# An antibody Fv against a bacterial thioesterase, mutation by mutation

We began with an antibody Fv that lay across several strands and a short helix of its target, a thioesterase from Gammaproteobacteria.

The starting design: VH: EVTLKESGPALVKPTQTLTLTCTFSGFSLETPGVGVGWIRQPPGKALEWLANIWYDDRKVYNPSLKNRLTISKDTSKNQVVLTMTNMDPVDTATYYCARSKHGAFDVWGQGTMVTVSS VL: DIQMTQSPSSLSASVGDRVTITCLASEDIEFTLAWYQQKPGKAPKLLIYAADNLQSGVPSRFSGSGSGTDYTLTISSLQPEDFATYYCQQAYDGVVTFGGGTKVEIK

The target: MPRVKINMPEEFLFTMEHPVRFSDLDYAKHLNSVAMVHILHEARLQFLASLGLTEANIFGLGMVVTDMAVDYRSQSFAKDVLVIEVGVSRFNKYGCDICFQITNSALDRVVCNAKQGVVFFDFDKHKIAAVPLAFKSLVGESDE

Co-folded model of the target and the binder:
Amino acid sequence: MPRVKINMPEEFLFTMEHPVRFSDLDYAKHLNSVAMVHILHEARLQFLASLGLTEANIFGLGMVVTDMAVDYRSQSFAKDVLVIEVGVSRFNKYGCDICFQITNSALDRVVCNAKQGVVFFDFDKHKIAAVPLAFKSLVGESDE
Amino acid sequence: EVTLKESGPALVKPTQTLTLTCTFSGFSLETPGVGVGWIRQPPGKALEWLANIWYDDRKVYNPSLKNRLTISKDTSKNQVVLTMTNMDPVDTATYYCARSKHGAFDVWGQGTMVTVSS
Amino acid sequence: DIQMTQSPSSLSASVGDRVTITCLASEDIEFTLAWYQQKPGKAPKLLIYAADNLQSGVPSRFSGSGSGTDYTLTISSLQPEDFATYYCQQAYDGVVTFGGGTKVEIK
Repeated sequence: MPRVKINMPEEFLFTMEHPVRFSDLDYAKHLNSVAMVHILHEARLQFLASLGLTEANIFGLGMVVTDMAVDYRSQSFAKDVLVIEVGVSRFNKYGCDICFQITNSALDRVVCNAKQGVVFFDFDKHKIAAVPLAFKSLVGESDE
Repeated sequence: EVTLKESGPALVKPTQTLTLTCTFSGFSLETPGVGVGWIRQPPGKALEWLANIWYDDRKVYNPSLKNRLTISKDTSKNQVVLTMTNMDPVDTATYYCARSKHGAFDVWGQGTMVTVSS
Repeated sequence: DIQMTQSPSSLSASVGDRVTITCLASEDIEFTLAWYQQKPGKAPKLLIYAADNLQSGVPSRFSGSGSGTDYTLTISSLQPEDFATYYCQQAYDGVVTFGGGTKVEIK
């Protein structure tokens, strides 16, 4: 049986580096699974910032994470530098997937694949809203 | 569009030094996680990796050929250069350069045939 | 160094057949495995990276699986354009090793 399967988008739109710190490690001296979630959160925020956006303001809407999957492939240790690539896929009326691929830079080895399902929220109306067309345009998604 | 193209001599005499240039476009070798590698294939035989150079100038060589290989880059010209010393007829092969990402070579040049003979 | 043992070295198949090619690594490579297709006179083409990630533009009939030392490329329904030589490749410790290749021929 396959484990968690996460399909990566055709293109990644944003890249950053993250040096693994001793505080990121667990008892086995490899990157803590919870630390990875913090890294994904930071990467999503930096991705949005690269587009001139914040998670509180995507063309007047907020972005809310509704689900997450992480597929750990290889270990990482202190002083490793992670390369994090971020992309977007699987649009529906109200949301999409933010996709992450993390590689150990020195070894060119995939550390994990991850995704965060997101929806767009209208805080004034207290309702989930349709994905802004302007957001789709910024990330290169066509309307079909 | 990402492309890579190999250039260099088609014929080299035994003991001479081979210099190959990979000229690429459509990507930057300054982007984190990106590299360029060299792979060769003797006629009718399997692929053999030679060397990689990465965005941060790290260099990795095939251990069996390490003493004969030097790889370098000029990011301003979008070029990677491979030098291989003391060429021998067994080094006759098609030489490819390719972009390296995610533990794989995702875009390849068309290759250049190098024949080593007197 | 990590050795890759690819099998079979050749196989004959008909259009529509399910084809399976295997690679065995001499040690755990933690999914750091790629598959390539090569046609005569052409450069290799990446099919699968990181064991099971389909490269952009590659038909969905190609799939990869495996973990540890054992990896498999599957073609679910062989097409006429799939007759080629296939290579696996590892890059676990930064040193790259290719398998010996598998020639897929028309039956």

Nothing here was measured: the structures were predicted, and every verdict on binding was inferred from them. Numbering runs sequentially along each chain, and binder residues are marked VH or VL.

In the middle of the site, CDR-H3 met target E85, Q101 and D108. On one side, CDR-H1 and CDR-H2 covered the target's surface around E17 and the helix at S105 and A106. On the other, VL reached target R73, S74 and R109. Each step was compared with the reference, the best design up to that point.

## CDR-H3, CDR-L3 and the short helix

Our first step was VH H102N/VL Y92V. The histidine had hydrogen-bonded to target E85 and Q101 and, through its backbone, to D108. The tyrosine had rested against target R109 and made a backbone hydrogen bond to it.

Predicted affinity decreased sharply. The model found no reliable placement, so we had no new contacts to read. Both replacements were smaller and may have fallen short of their partners, but neither could be blamed individually.

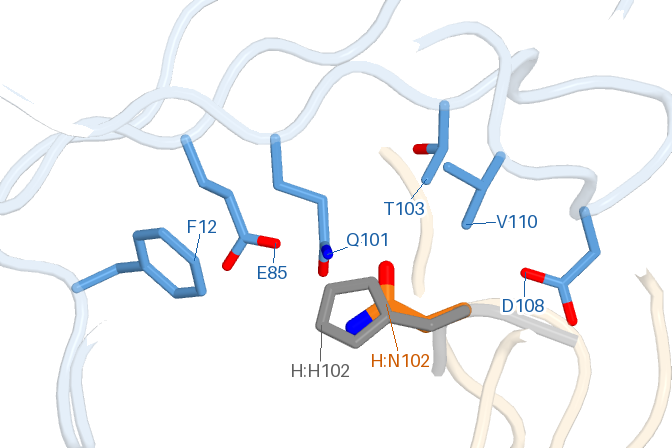
VH H102N near target E85, Q101 and D108, with the old side chain in gray, the new one in orange and target residues in blue. Here and below, any dashes link polar atoms that lie close in one sampled model; the description keeps to bonds found in a majority of the models.

Next came VL Y92W, a larger ring where tyrosine had lain against target R109. By the score, it was level with the reference, which we kept. Tryptophan preserved both the packing and the backbone hydrogen bond, suggesting that either aromatic face suited the arginine and that the hydroxyl was dispensable.

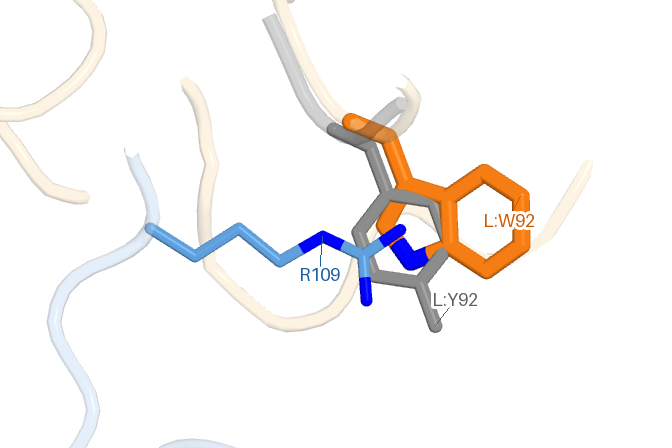
VL Y92W beside target R109.

VH R58T replaced an arginine that had hydrogen-bonded to the backbone of target S105 and A106 and leaned on A106. The calculation strongly disfavored it, and the binding geometry became uncertain. Arginine can donate several hydrogen bonds from the end of a long side chain, and threonine was probably too short to reach the helix.

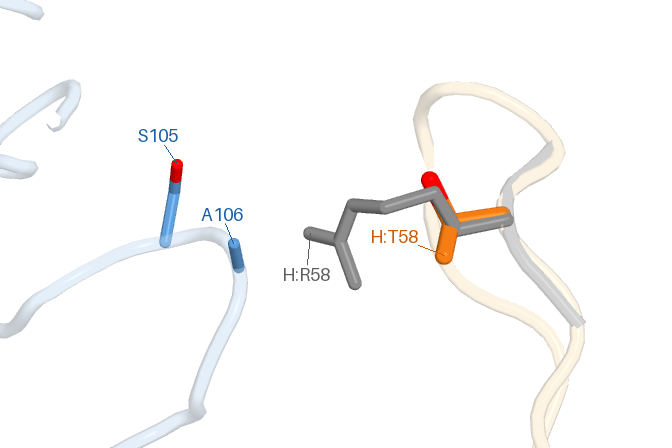
VH R58T laid onto the reference pose, with target S105 and A106.

## Along the target's strands

What about two arginines in CDR-H3? VH K101R/H102R replaced the lysine that had formed a salt bridge with target E85 and the histidine that had bonded to target E85, Q101 and D108.

Predicted affinity was essentially unchanged, and we did not carry the pair forward. Both arginines formed salt bridges with target E85, and VH R102 also touched target F12 and hydrogen-bonded to Q101, though its backbone bond to target D108 was absent. A second positive charge on the same carboxylate may have had little to add.

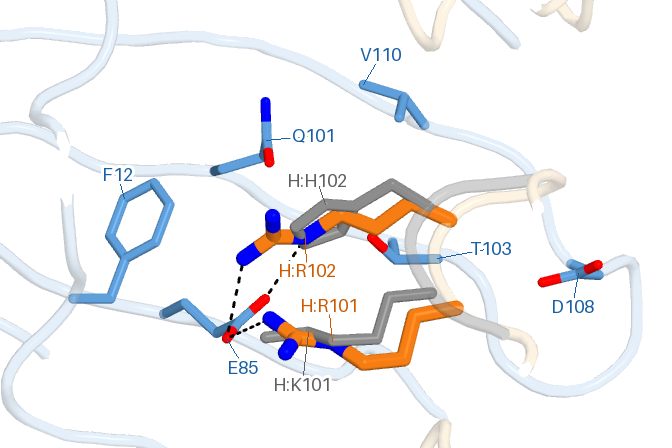
VH K101R/H102R among target F12, E85, Q101 and D108.

VH P32V/VL S56Y changed two separate spots. The proline had sat on target T15, E17 and V83, and the serine against target E10. The model judged this variant about as likely to bind, so the reference stood.

Valine covered the same patch, the new tyrosine added a hydrogen bond to target E10, and VH Y55 gained one to target S105. Such bonds may merely have replaced bonds to water.

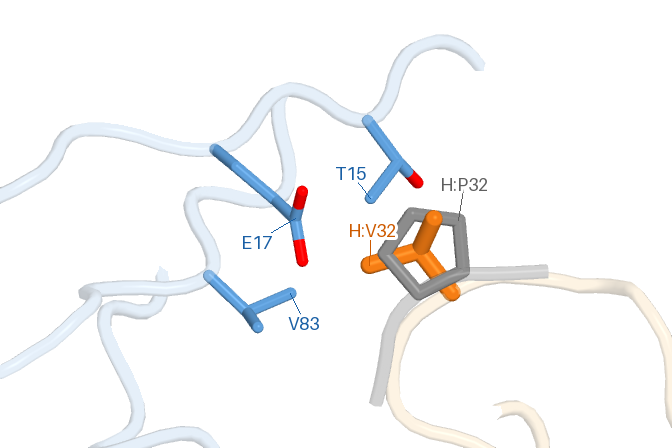
VH P32V over target T15, E17 and V83.

One residue along, VH G33W put a large ring where glycine had only grazed target V83 and D108. The calculation showed no real preference, and we kept the glycine.

Tryptophan settled onto target T15, E17 and V83, while VH P32 lost those very contacts. Elsewhere, VL E30 gained a hydrogen bond to target S74. The ring had apparently just taken over its neighbor's job.

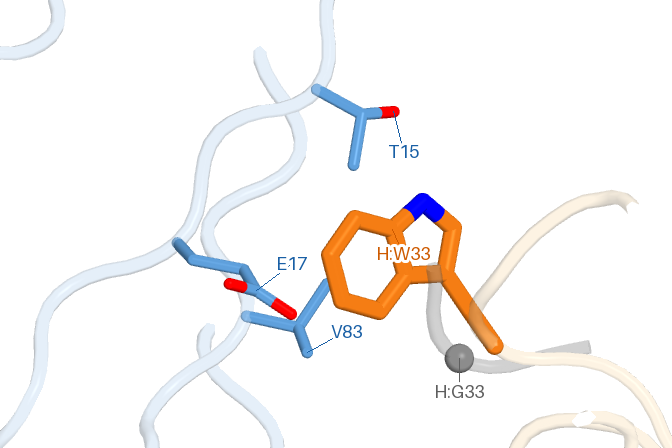
VH G33W with target T15, E17 and V83.

We then saw VH H102R alone, again replacing the histidine that had engaged target E85, Q101 and D108. It was neither superior nor inferior by the score and was set aside.

Arginine formed a salt bridge with target E85, retained the bonds to Q101 and D108, and lay against F12 and T103. The cost of desolvating and ordering a flexible, charged side chain may have offset those gains.

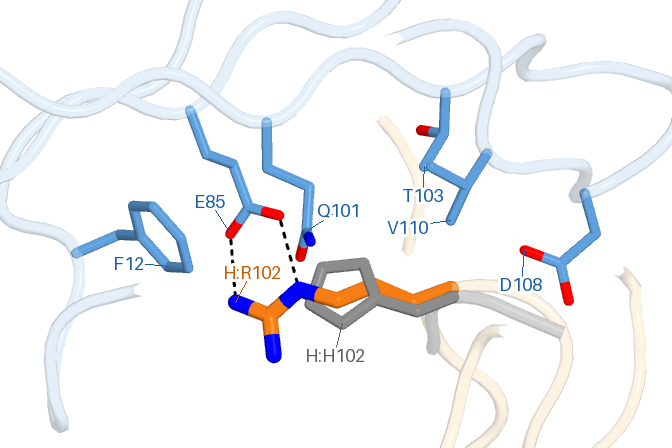
VH H102R surrounded by target F12, E85, Q101, T103 and D108.

In VH Y55D/G103N, the tyrosine had packed against target E17 and hydrogen-bonded to it. The glycine had held target D108 through backbone hydrogen bonds. By the model, this variant was far less likely to bind, and no trustworthy pose emerged.

Aspartate would have put a negative charge beside a glutamate, and asparagine may have crowded a close approach between backbones. Either could have been enough.

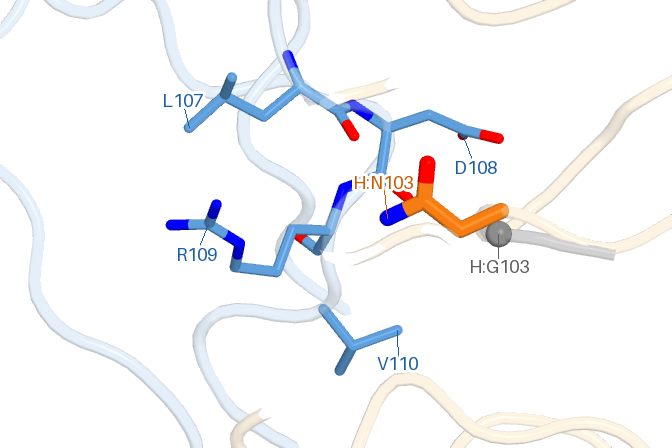
VH G103N superimposed on the reference pose, beside target L107, D108, R109 and V110.

VH P32L returned us to the proline on target T15, E17 and V83. Predicted affinity held steady, and so did the reference. Leucine touched target T15, M16 and E17, trading away V83. Since proline, valine and leucine had fared alike, this patch seemed to accept several nonpolar shapes.

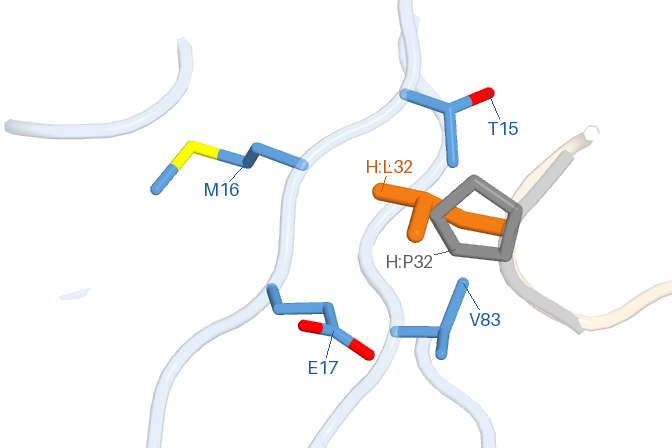
VH P32L alongside target T15, M16, E17 and V83.

VH H102Y/VL G94W brought in two aromatic side chains. The histidine had bonded to target E85, Q101 and D108, whereas the glycine had scarcely reached target L107. The result was greatly inferior by the score.

With no dependable structure, we could only suspect crowding. Arginine had fitted at VH 102, but a rigid tyrosine ring might not have, and tryptophan might equally have distorted CDR-L3.

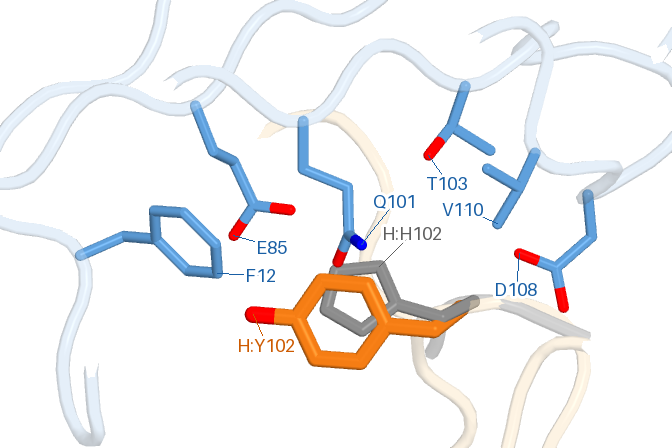
VH H102Y overlaid on the reference pose, near target E85, Q101 and D108.

## CDR-L2 and the surface around target M8

VL N53F replaced an asparagine that had made only glancing contact with target M8, R73, Q101 and N113. Predicted affinity increased, and this design became the reference.

Phenylalanine packed against target M8 and N113, while VH H102 lost its hydrogen bond to target Q101. Methionine is a good partner for an aromatic ring, and the likely explanation was that the ring filled space the small polar residue had left open.

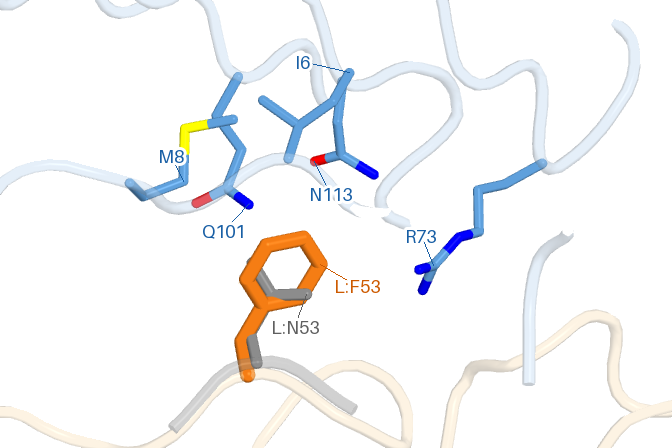
VL N53F with target I6, M8, R73, Q101 and N113.

## Around target D108

On that background came VH K101R/VL A91S. The lysine had paired with target E85, and the alanine had just brushed target L107. The calculation favored the combination, and both mutations joined the reference.

Arginine kept the salt bridge, serine lightly touched target L107 and D108, and VL E30 lost a salt bridge with target R109. These contacts did not explain the gain. VH K101R had added nothing evident alongside VH H102R earlier, but that was another background, so the credit stayed with the pair.

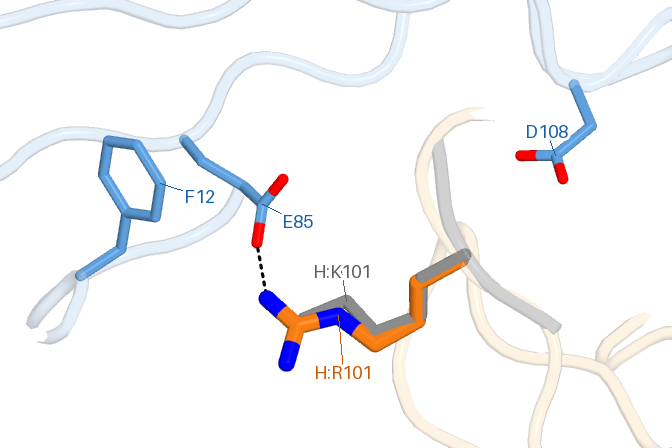
VH K101R near target F12, E85 and D108.

VH W54Y/VL T32A altered a tryptophan that had rested on target D108 and a threonine that had rested on target R109. This design was superior by the score and took over as the reference.

Tyrosine kept the packing and added a hydrogen bond to target D108. Alanine hardly reached target R109, but VL E30 regained its salt bridge there, and VH H102 now contacted target V110. A hydroxyl plausibly suited the carboxylate, and the smaller alanine may have given the arginine room, although the two effects were never separated.

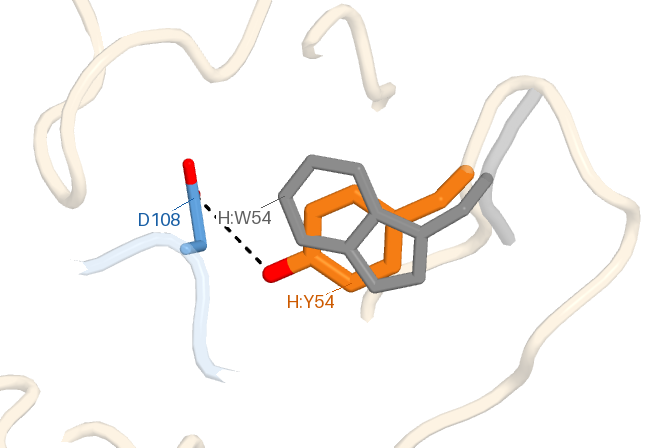
VH W54Y beside target D108.

VH Y55F/G103A removed a hydroxyl and added a methyl group. The tyrosine had hydrogen-bonded to target E17 and packed against E17 and S105, and the glycine's backbone had bonded to target D108. Predicted affinity decreased steeply, and the reference remained.

The model gave no convincing pose. Phenylalanine could not have made the hydroxyl's bond, and even a methyl may have been too much at VH 103. Both times these positions had changed together, so we could not tell which mattered more.

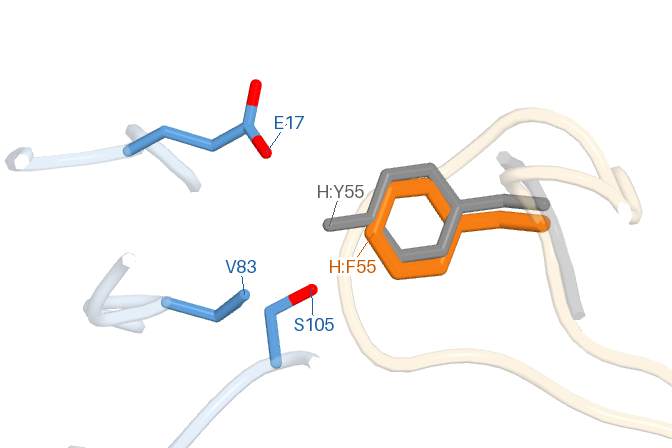
VH Y55F with target E17, V83 and S105.

## The whole interface

The best design carried VH W54Y/K101R and VL T32A/N53F/A91S. Its predicted affinity was far above that of the start, and its interface was modelled with confidence.

Its sequence: VH: EVTLKESGPALVKPTQTLTLTCTFSGFSLETPGVGVGWIRQPPGKALEWLANIYYDDRKVYNPSLKNRLTISKDTSKNQVVLTMTNMDPVDTATYYCARSRHGAFDVWGQGTMVTVSS VL: DIQMTQSPSSLSASVGDRVTITCLASEDIEFALAWYQQKPGKAPKLLIYAADFLQSGVPSRFSGSGSGTDYTLTISSLQPEDFATYYCQQSYDGVVTFGGGTKVEIK

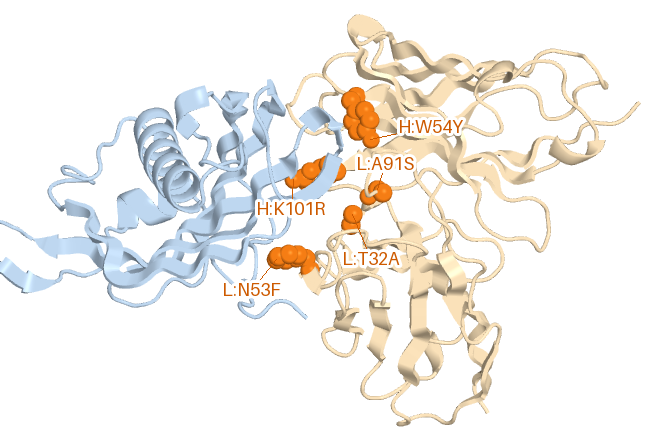
The final complex, with the target in pale blue, the binder in pale orange and side chains that differ from the start as orange spheres.

So what did this target want? At the center, the predictions favored polar partners for its acidic residues: a positive side chain at VH 101 and histidine or arginine at VH 102 for target E85, tyrosine at VH 54 and glycine at VH 103 for target D108, and tyrosine at VH 55 for target E17. They also favored keeping the long arginine at VH 58 against the helix backbone.

On VL, they favored phenylalanine at 53 against target M8 and, in their respective pairs, alanine at 32 and serine at 91. The best model retained an aromatic at VL 92, with acidic VL E30 and D52 facing target R109 and R73. Extra bulk at VH 32, VH 33 or VL 56 brought no predicted benefit.

The clearest thing to avoid, by the calculation, was shortening VH R58 to threonine. Changing VH Y55 and G103 together was also strongly disfavored, as were VH H102N/VL Y92V and VH H102Y/VL G94W. Overall, the predictions favored preserving the central hydrogen bonds while filling the loosely covered surface beside CDR-L2.